The starting design is a 72-residue minibinder that lays one long helix across a largely helical surface of a DUF7344 domain-containing protein from Haloferax. A second helix and the binder's N-terminal loop add contacts alongside it.

Target sequence: MNIFEILLKKLGKLDKNLPVCNPATVSEYYDVLANNRRRQVAIFLAETNQDEVDVERIAEYLNTDGVDRHSARISLIQRHLPRLDSAGVVHYRRSEQTVEPLDGLSELCAAHDAFSRELN

Starting binder sequence: VNVSKLDVTGMSEEDAAYMRGLLRGHARFLKRQLAEYGLLSPEMERQVDEEYRRASREFERKLREAERAAAQ

The two are predicted to dock like this:
């Protein structure tokens, strides 16, 4: 167990309102946050604050100038949503093409904000 | 911080820069929180900084390895 893991556990016992302090959970958030598309999806879902969001709305949000809409939608469906689902950030319902944010999303965003604040 | 399982294949410059910031911010967050509880000693600060440097070296090594593999 490295010093970051020891200290995260210690801080979590001292302050229940801190961002996620479980080392395993933080490592999964590193993997999720390593891709800009997944970061954009997380931002959109957090800002929308809906119990359930159509995949088409997410795809529309990700479609910026110069990006092929069809390719972006395929990548979202085949790579990004499954990765977010496996990390516990969302529940991806393939048959309905809907996405339900889970508590992991708010924890991911809180950790991102806490760490980013340190960089000014 | 354990970056050994992180998949860096094809990682863009923007994503790599983001991850470098995330690692640095994480270390600073820990020090700030420990300081707020009166628990940050010079020794503990050195331990956090050492772990950050170790994680950063491992991350950069993975990027170089992935770049080298892509060039072959």
């Amino acid at each position: 167990m490295n010093i970051f893991e020891i200290l995260l556990k210690k801080l979590g016992k001292l302050d229940k309102n801190l961002p996620v302090c479980n080392p395993a959970t933080v490592s999964e958030y590193y993997d999720v946050l390593a891709n800009n598309r997944r970061r954009q999806v997380a931002i959109f879902l957090a800002e929308t604050n809906q119990d359930e969001v159509d995949v088409e709305r997410i795809a529309e949000y990700l479609n910026t100038d110069g990006v092929d809409r069809h390719s972006a939608r395929i990548s979202l469906i085949q790579r990004h949503l499954p990765r977010l689902d496996s990390a516990g950030v969302v529940h991806y319902r393939r048959s309905e093409q809907t996405v339900e944010p889970l508590d992991g999303l708010s924890e991911l965003c809180a950790a991102h904000d806490a760490f980013s604040r340190e960089l000014n | 911080v354990n970056v050994s399982k992180l998949d860096v294949t094809g990682m863009s410059e923007e994503d790599a820069a983001y991850m470098r910031g995330l690692l640095r911010g994480h270390a600073r967050f820990l020090k700030r929180q420990l300081a707020e509880y009166g628990l940050l000693s010079p020794e503990m600060e050195r331990q956090v900084d050492e772990e950050y440097r170790r994680a950063s070296r491992e991350f950069e090594r993975k990027l170089r390895e992935a770049e080298r593999a892509a060039a072959q």

Near the beginning of the long helix, binder D15 and Y18 meet target R39. In the middle, binder M19, L22, H26, F29 and L30 cover a nonpolar surface that includes target F4, Y30, L33 and F115, while binder R28 and R32 reach target E118. At the far end, binder L34 and Y37 lie against target L11. The second helix rests near target I3 and F4, and the N-terminal loop runs past target Y30 and D31.

All structures and outcomes here come from computation, not from measurement. Each step makes one or two substitutions in the template, the best design up to that point, and is judged against it.

Step 1 combines Y18->Q and R28->H, and the prediction is a large loss in affinity. In the template, the ring of binder Y18 lies against target L33, R39 and H112 and hydrogen-bonds to H112, while binder R28 hydrogen-bonds to the backbone of target E118. The variant cannot be placed reliably on the target, so its contacts are unknown. Glutamine lacks tyrosine's broad face and histidine lacks arginine's reach, and either could account for the loss. The template stays.

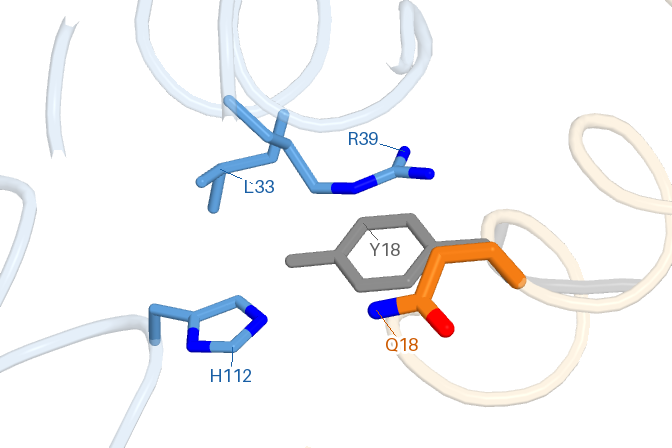
Binder Y18->Q beside target L33, R39 and H112, with the old side chain gray, the new one orange and target residues blue, as in all the close-ups. Dashes in these pictures mark polar contacts in a single prediction; a bond that most other predictions lack is treated as absent in the text.

In step 2, after R32->I and Y37->F, predicted binding deteriorates. Binder R32 forms a salt bridge with target E118, whereas isoleucine finds no lasting contact. Phenylalanine at binder position 37 still touches target L11 and L14, but without the hydroxyl it loses the hydrogen bond to target D15. Each substitution removes a partner for an acidic target residue, which probably explains the decline, though their shares cannot be separated. Neither is kept.

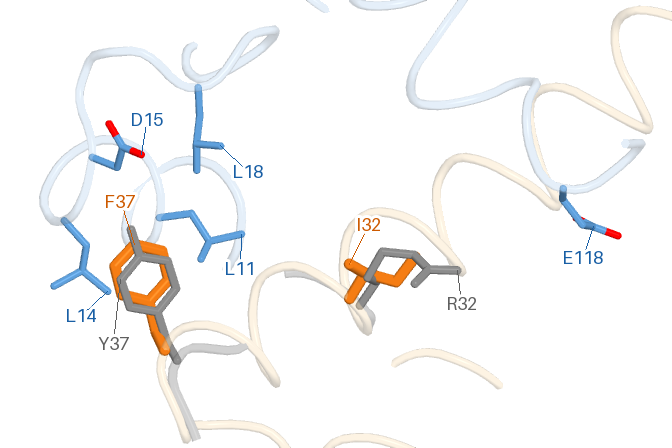
Binder Y37->F and R32->I, with target L11, L14, D15, L18 and E118.

For G25->A with L30->F, in step 3, the modelled result is that binding declines. Binder G25 only grazes target F115, E118 and L119, and alanine makes fuller contact with them. Phenylalanine at binder position 30 adds target L7 and L11 to the F4 and L8 that leucine reaches. Elsewhere some contacts appear and others vanish, including those of binder H26 with target F4 and binder R24 with target L119. Extra bulk may be displacing neighbors at an already close fit. The pair is dropped.

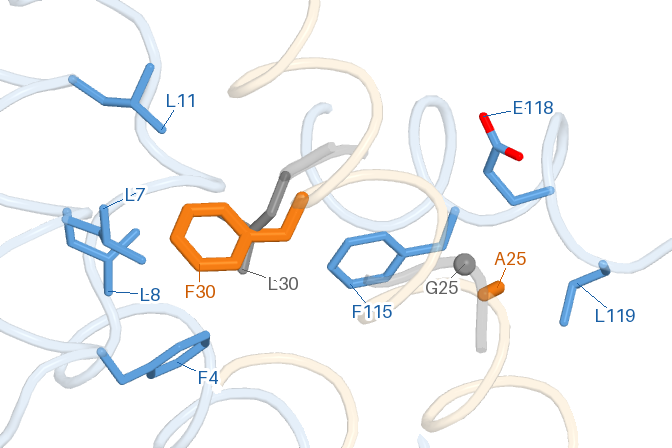
Binder L30->F and G25->A, with target F4, L7, L8, L11, F115, E118 and L119.

With V1->I alone, in step 4, computed binding comes out weaker than for the template. Both side chains sit against target F4 and Y30 from the tip of the binder's N-terminal loop, but the variant lacks the backbone hydrogen bond to target N2. The added carbon brings no new partner, although so small a difference in contacts is not a firm explanation. Valine remains.

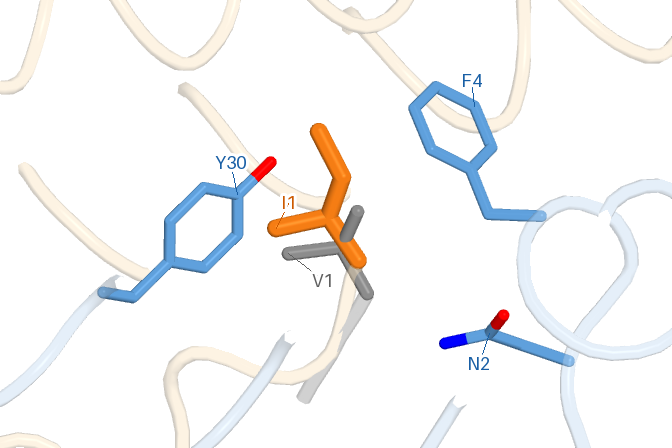
Binder V1->I near target N2, F4 and Y30.

The variant of step 5, carrying M19->Q and G25->L, is expected to lose much of its affinity. Binder M19 normally lies across target Y30 and A34, and the modelling finds no dependable arrangement for the new complex. Glutamine would put a polar amide on that nonpolar patch, while leucine would put a large side chain where glycine already brushes the target. Either could be disruptive, and neither is adopted.

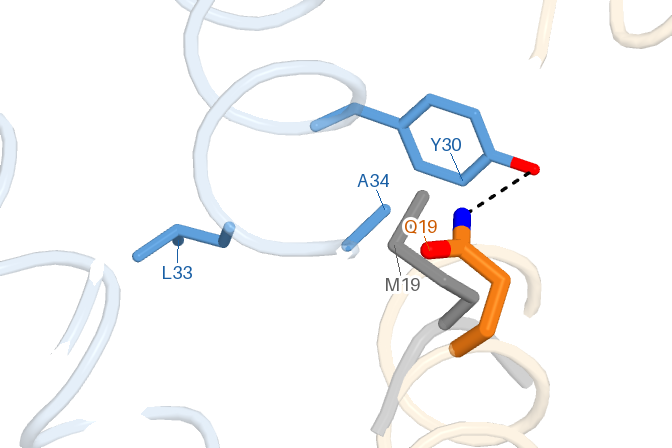
Binder M19->Q, with target Y30, L33 and A34.

On the prediction for step 6, Y18->W and V48->I together would make binding weaker. Tryptophan at binder position 18 keeps the contacts with target L33, R39 and H112 but not the hydrogen bond to H112. On the binder's second helix, isoleucine 48 adds target L7 to valine's contact with F4. The missing hydrogen bond is a plausible cause, suggesting that tyrosine offers more than an aromatic surface, but the pairing leaves this unproven. The template is unchanged.

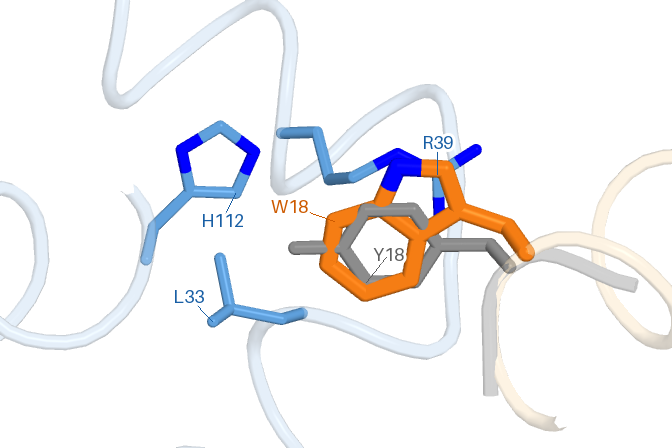
Binder Y18->W, with target L33, R39 and H112.

Step 7 tests M19->G by itself, and the model gives a large drop in affinity. Glycine loses methionine's contact with target Y30 and only skims A34. The binder's N-terminal region rearranges its contacts, with its M11 now touching target A34, but this does not make up the difference. Because the substitution stands alone, the loss can be assigned to position 19. Glycine probably leaves the nonpolar patch uncovered, and it also tends to destabilize a helix. Methionine is retained.

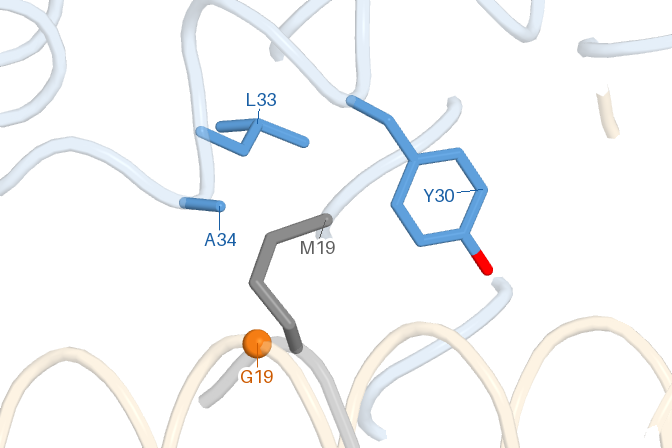
Binder M19->G, with target Y30, L33 and A34.

After H26->I and E51->V, in step 8, predicted binding deteriorates sharply. Binder H26 sits among target F4, Y30 and F115 and hydrogen-bonds to Y30. Isoleucine keeps the two phenylalanines but loses both the contact and the bond with the tyrosine. On the second helix, binder E51 touches target N2, I3 and F4, while the shorter valine reaches only F4. Both sites thus trade a polar side chain for a nonpolar one with fewer partners, and both may contribute. The variant is set aside.

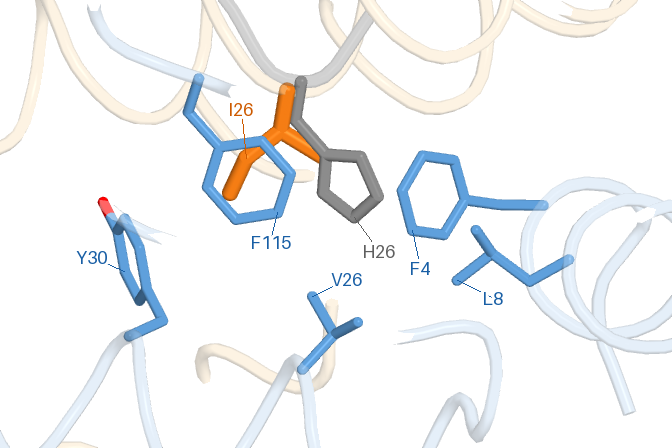
Binder H26->I among target F4, L8, V26, Y30 and F115.

For step 9, G21->S with R28->Q, the computed result is that binding worsens. Serine at binder position 21 makes only glancing contact with target L119, as glycine does. Glutamine at binder position 28 stays against target E118 but loses the hydrogen bond to its backbone. Position 28 is therefore the likelier cause, since glutamine is shorter than arginine and has no positive charge to suit an acidic neighbor. The template stands.

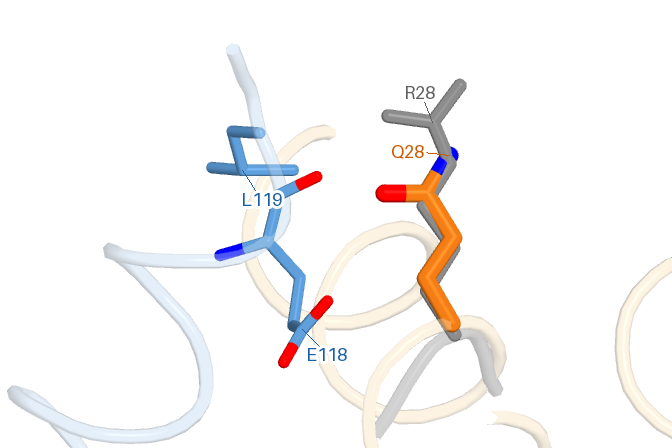
Binder R28->Q, with target E118 and L119.

With D15->I and E51->F, in step 10, modelled binding comes out far weaker than for the template. Binder D15 touches target A34 and N35, hydrogen-bonds to the backbone of N36 and forms a salt bridge with R39. Isoleucine can make neither polar interaction, and phenylalanine brings a bulky ring to binder position 51. No trustworthy bound structure emerges, so the loss of the aspartate's network is only a likely contributor. Both substitutions are discarded.

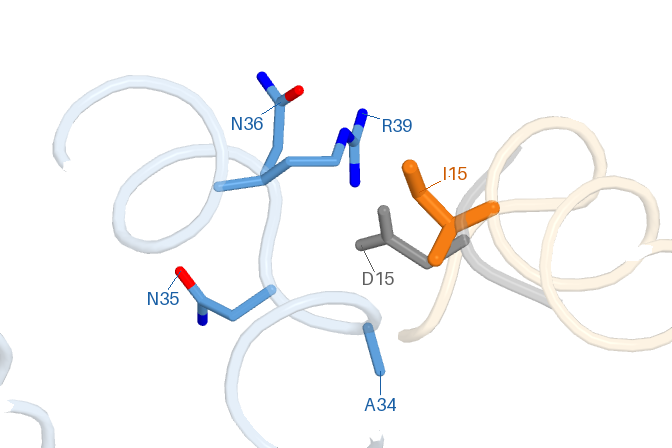
Binder D15->I, with target A34, N35, N36 and R39.

The variant of step 11, carrying V1->M and K31->I, is expected to gain affinity. Binder M1 touches target F4 but gives up valine's contact with Y30 and the backbone hydrogen bond to N2, so losing that bond cannot by itself explain step 4. Binder position 31 has no persistent contact as either lysine or isoleucine. Elsewhere, binder D7 gains a backbone hydrogen bond to target D31 and binder H26 reaches target V26, while a few contacts along the long helix disappear. The loop may settle more favorably, but the contacts do not clearly explain the gain or assign it to either substitution. This variant becomes the template.

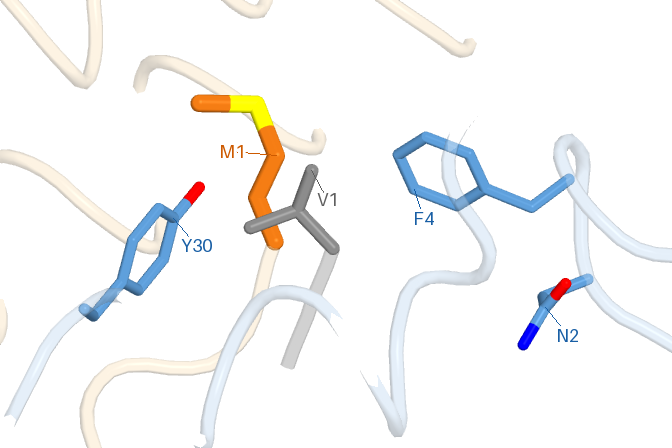
Binder V1->M near target N2, F4 and Y30.

On the prediction for step 12, H26->M would weaken binding. In the new template, binder H26 touches target V26 and F115 and hydrogen-bonds to Y30. Methionine lies against all three, and F4 as well, but does not make the hydrogen bond. Binder D7 also loses its backbone bond to target D31 and a salt bridge to target R83. Together with step 8, this suggests that histidine's bond to target Y30 is worth more than added nonpolar contact. Histidine stays.

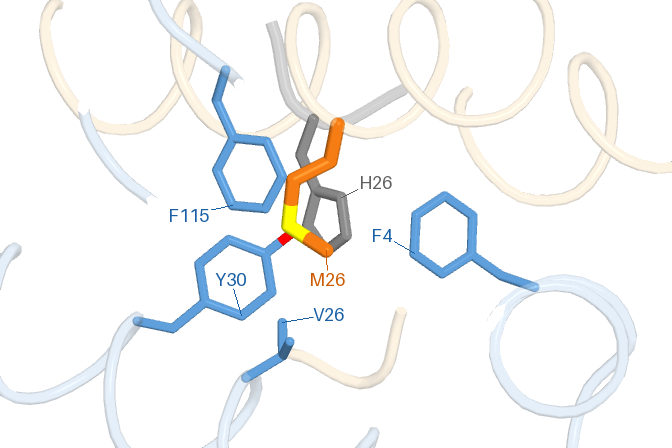
Binder H26->M among target F4, V26, Y30 and F115.

Step 13 pairs M19->K with L22->N, and the prediction is a steep fall in affinity. Binder M19 and L22, a helical turn apart, together cover target Y30, L33, A34 and F115. The variant yields no convincing bound model. A charge and an amide would both have to shed water to sit on this mostly nonpolar surface, with little in return. That reading fits the other variants at position 19, though the cost of changing L22 is not isolated. Neither substitution is carried forward.

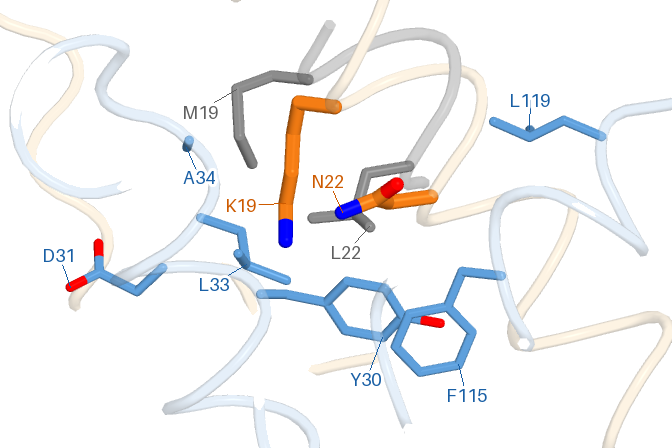
Binder L22->N and M19->K, with target Y30, D31, L33, A34, F115 and L119.

In step 14, after L6->I, predicted binding improves. Leucine at this position in the binder's loop rests against target D31, whereas isoleucine rests against target Y30, whose ring is a more natural partner for a hydrocarbon side chain. Binder K5 gains a salt bridge to target E28, binder L30 and Q33 recover contacts with target L8 and L11 respectively, and binder D7 loses its salt bridge to target R83. Leucine and isoleucine are the same size, so the benefit probably comes from where the side chain branches and how that seats the loop. The substitution joins the template.

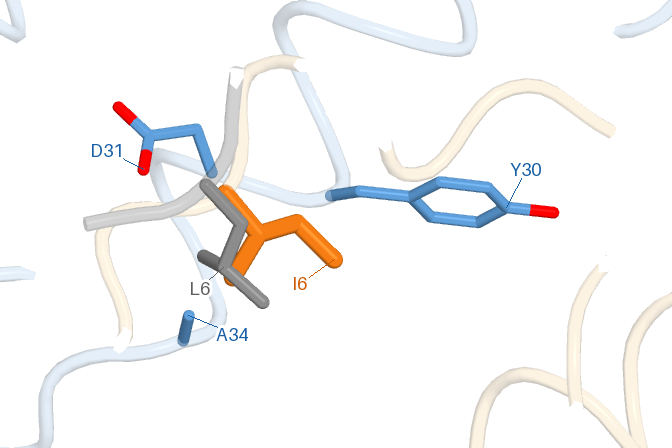
Binder L6->I, with target Y30, D31 and A34.

For Q33->I, in step 15, the modelled result is that binding holds about steady. Glutamine and isoleucine at this position on the binder's long helix both touch target L11 and L18, and the only contact lost is that of binder L30 with target L8. A nonpolar residue might seem better suited to two leucines, but it reaches nothing new. With no clear gain, the template keeps glutamine.

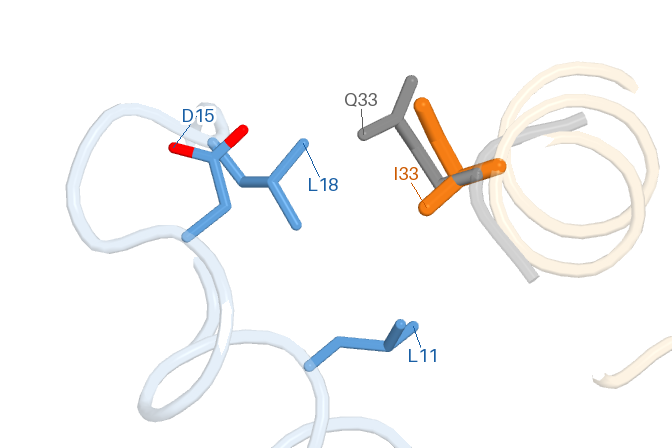
Binder Q33->I, with target L11, D15 and L18.

With A27->I and S41->T, in step 16, computed binding comes out stronger than for the template. Binder A27 has no lasting target contact in the template, and the larger isoleucine reaches the ring of target F4. Binder position 41, in the loop between the helices, stays clear of the target as serine or threonine. Some contacts are lost, including binder L22 with target Y30 and binder V48 with target F4. The new contact at position 27 is the most direct explanation, although an indirect effect of threonine cannot be excluded. Both are carried forward.

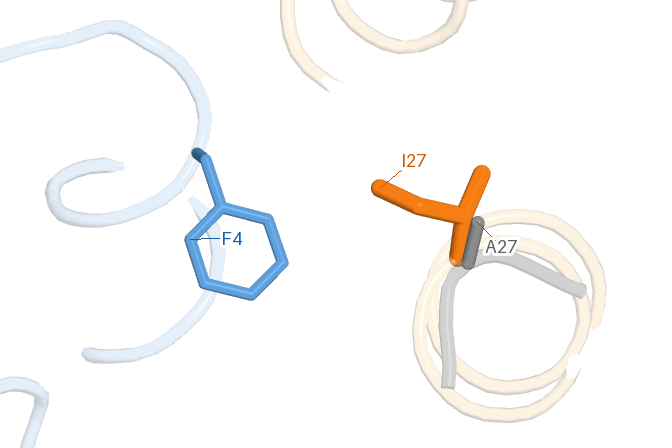
Binder A27->I beside target F4.

The variant of step 17, carrying M1->F and K5->H, is expected to lose a great deal of affinity. Binder M1 now touches both target F4 and Y30, while phenylalanine reaches only F4. Binder K5 forms a salt bridge with target E28, but the shorter, mostly uncharged histidine only brushes target S27 and D31. A few contacts appear elsewhere without offsetting these losses. The loop appears less well anchored at both positions, and the template is kept.

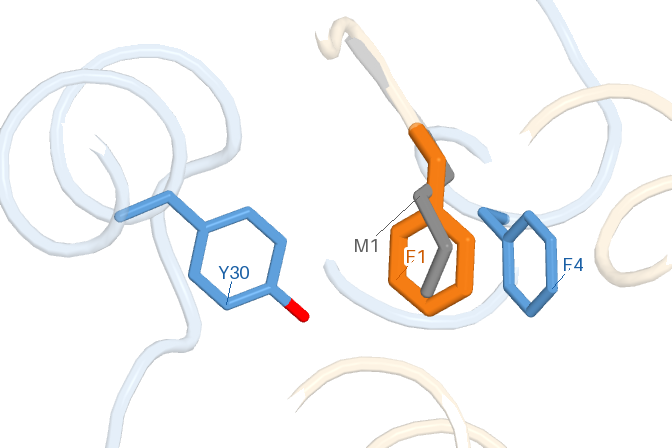
Binder M1->F, with target F4 and Y30.

On the prediction for step 18, E51->I would make binding weaker. In the template, binder E51 hydrogen-bonds to target N2 and touches F4. Isoleucine touches target I3 and F4 but cannot make that bond, and binder L30 loses contact with target L7. Valine and phenylalanine at position 51 also appeared in poorer variants, and this single substitution supports the inference that the site prefers a polar group near target N2. Glutamate remains.

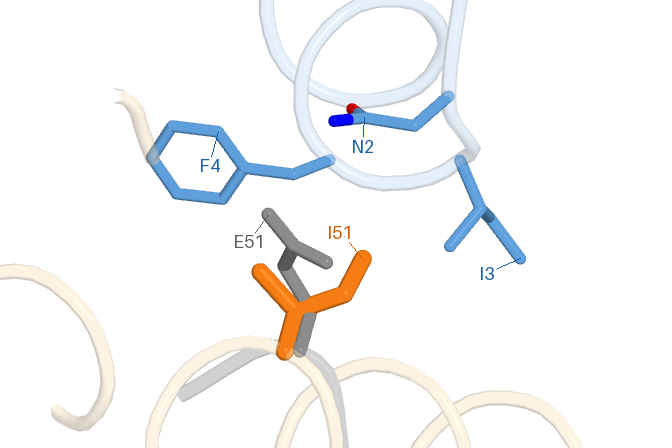
Binder E51->I, with target N2, I3 and F4.

The best design overall is the template from step 16, which carries V1->M, L6->I, A27->I, K31->I and S41->T. It is predicted to bind far better than the starting design, and its interface is modelled with confidence.

Final binder sequence: MNVSKIDVTGMSEEDAAYMRGLLRGHIRFLIRQLAEYGLLTPEMERQVDEEYRRASREFERKLREAERAAAQ

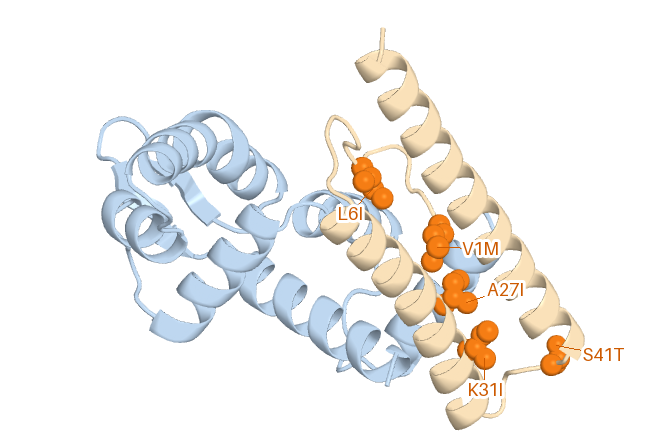
The whole final complex, with the target pale blue, the binder pale orange and the side chains that differ from the start shown as orange spheres.

For this target, the predictions favor a helix that covers the nonpolar surface around target F4, Y30, L33 and F115 with well-fitted side chains. Binder M19 has the clearest individual support, and it works alongside L22, I27, F29 and L30. In the N-terminal loop, the predictions favor isoleucine at binder position 6 against target Y30 and, less certainly, methionine at position 1. Binder position 33 accepts glutamine or isoleucine.

They also favor keeping specific polar partners. Single substitutions support binder H26, bonded to target Y30, and binder E51, bonded to target N2. Paired substitutions point more tentatively to binder D15 with target R39, binder Y18 with target H112, binder R28 and R32 with target E118, binder Y37 with target D15, and binder K5 with target E28. The changes to avoid, on these predictions, are glycine or polar residues over the nonpolar patch at binder positions 19 and 22, probably extra bulk at positions 25 and 30, and the exchange of a well-placed hydrogen bond or salt bridge for more nonpolar contact.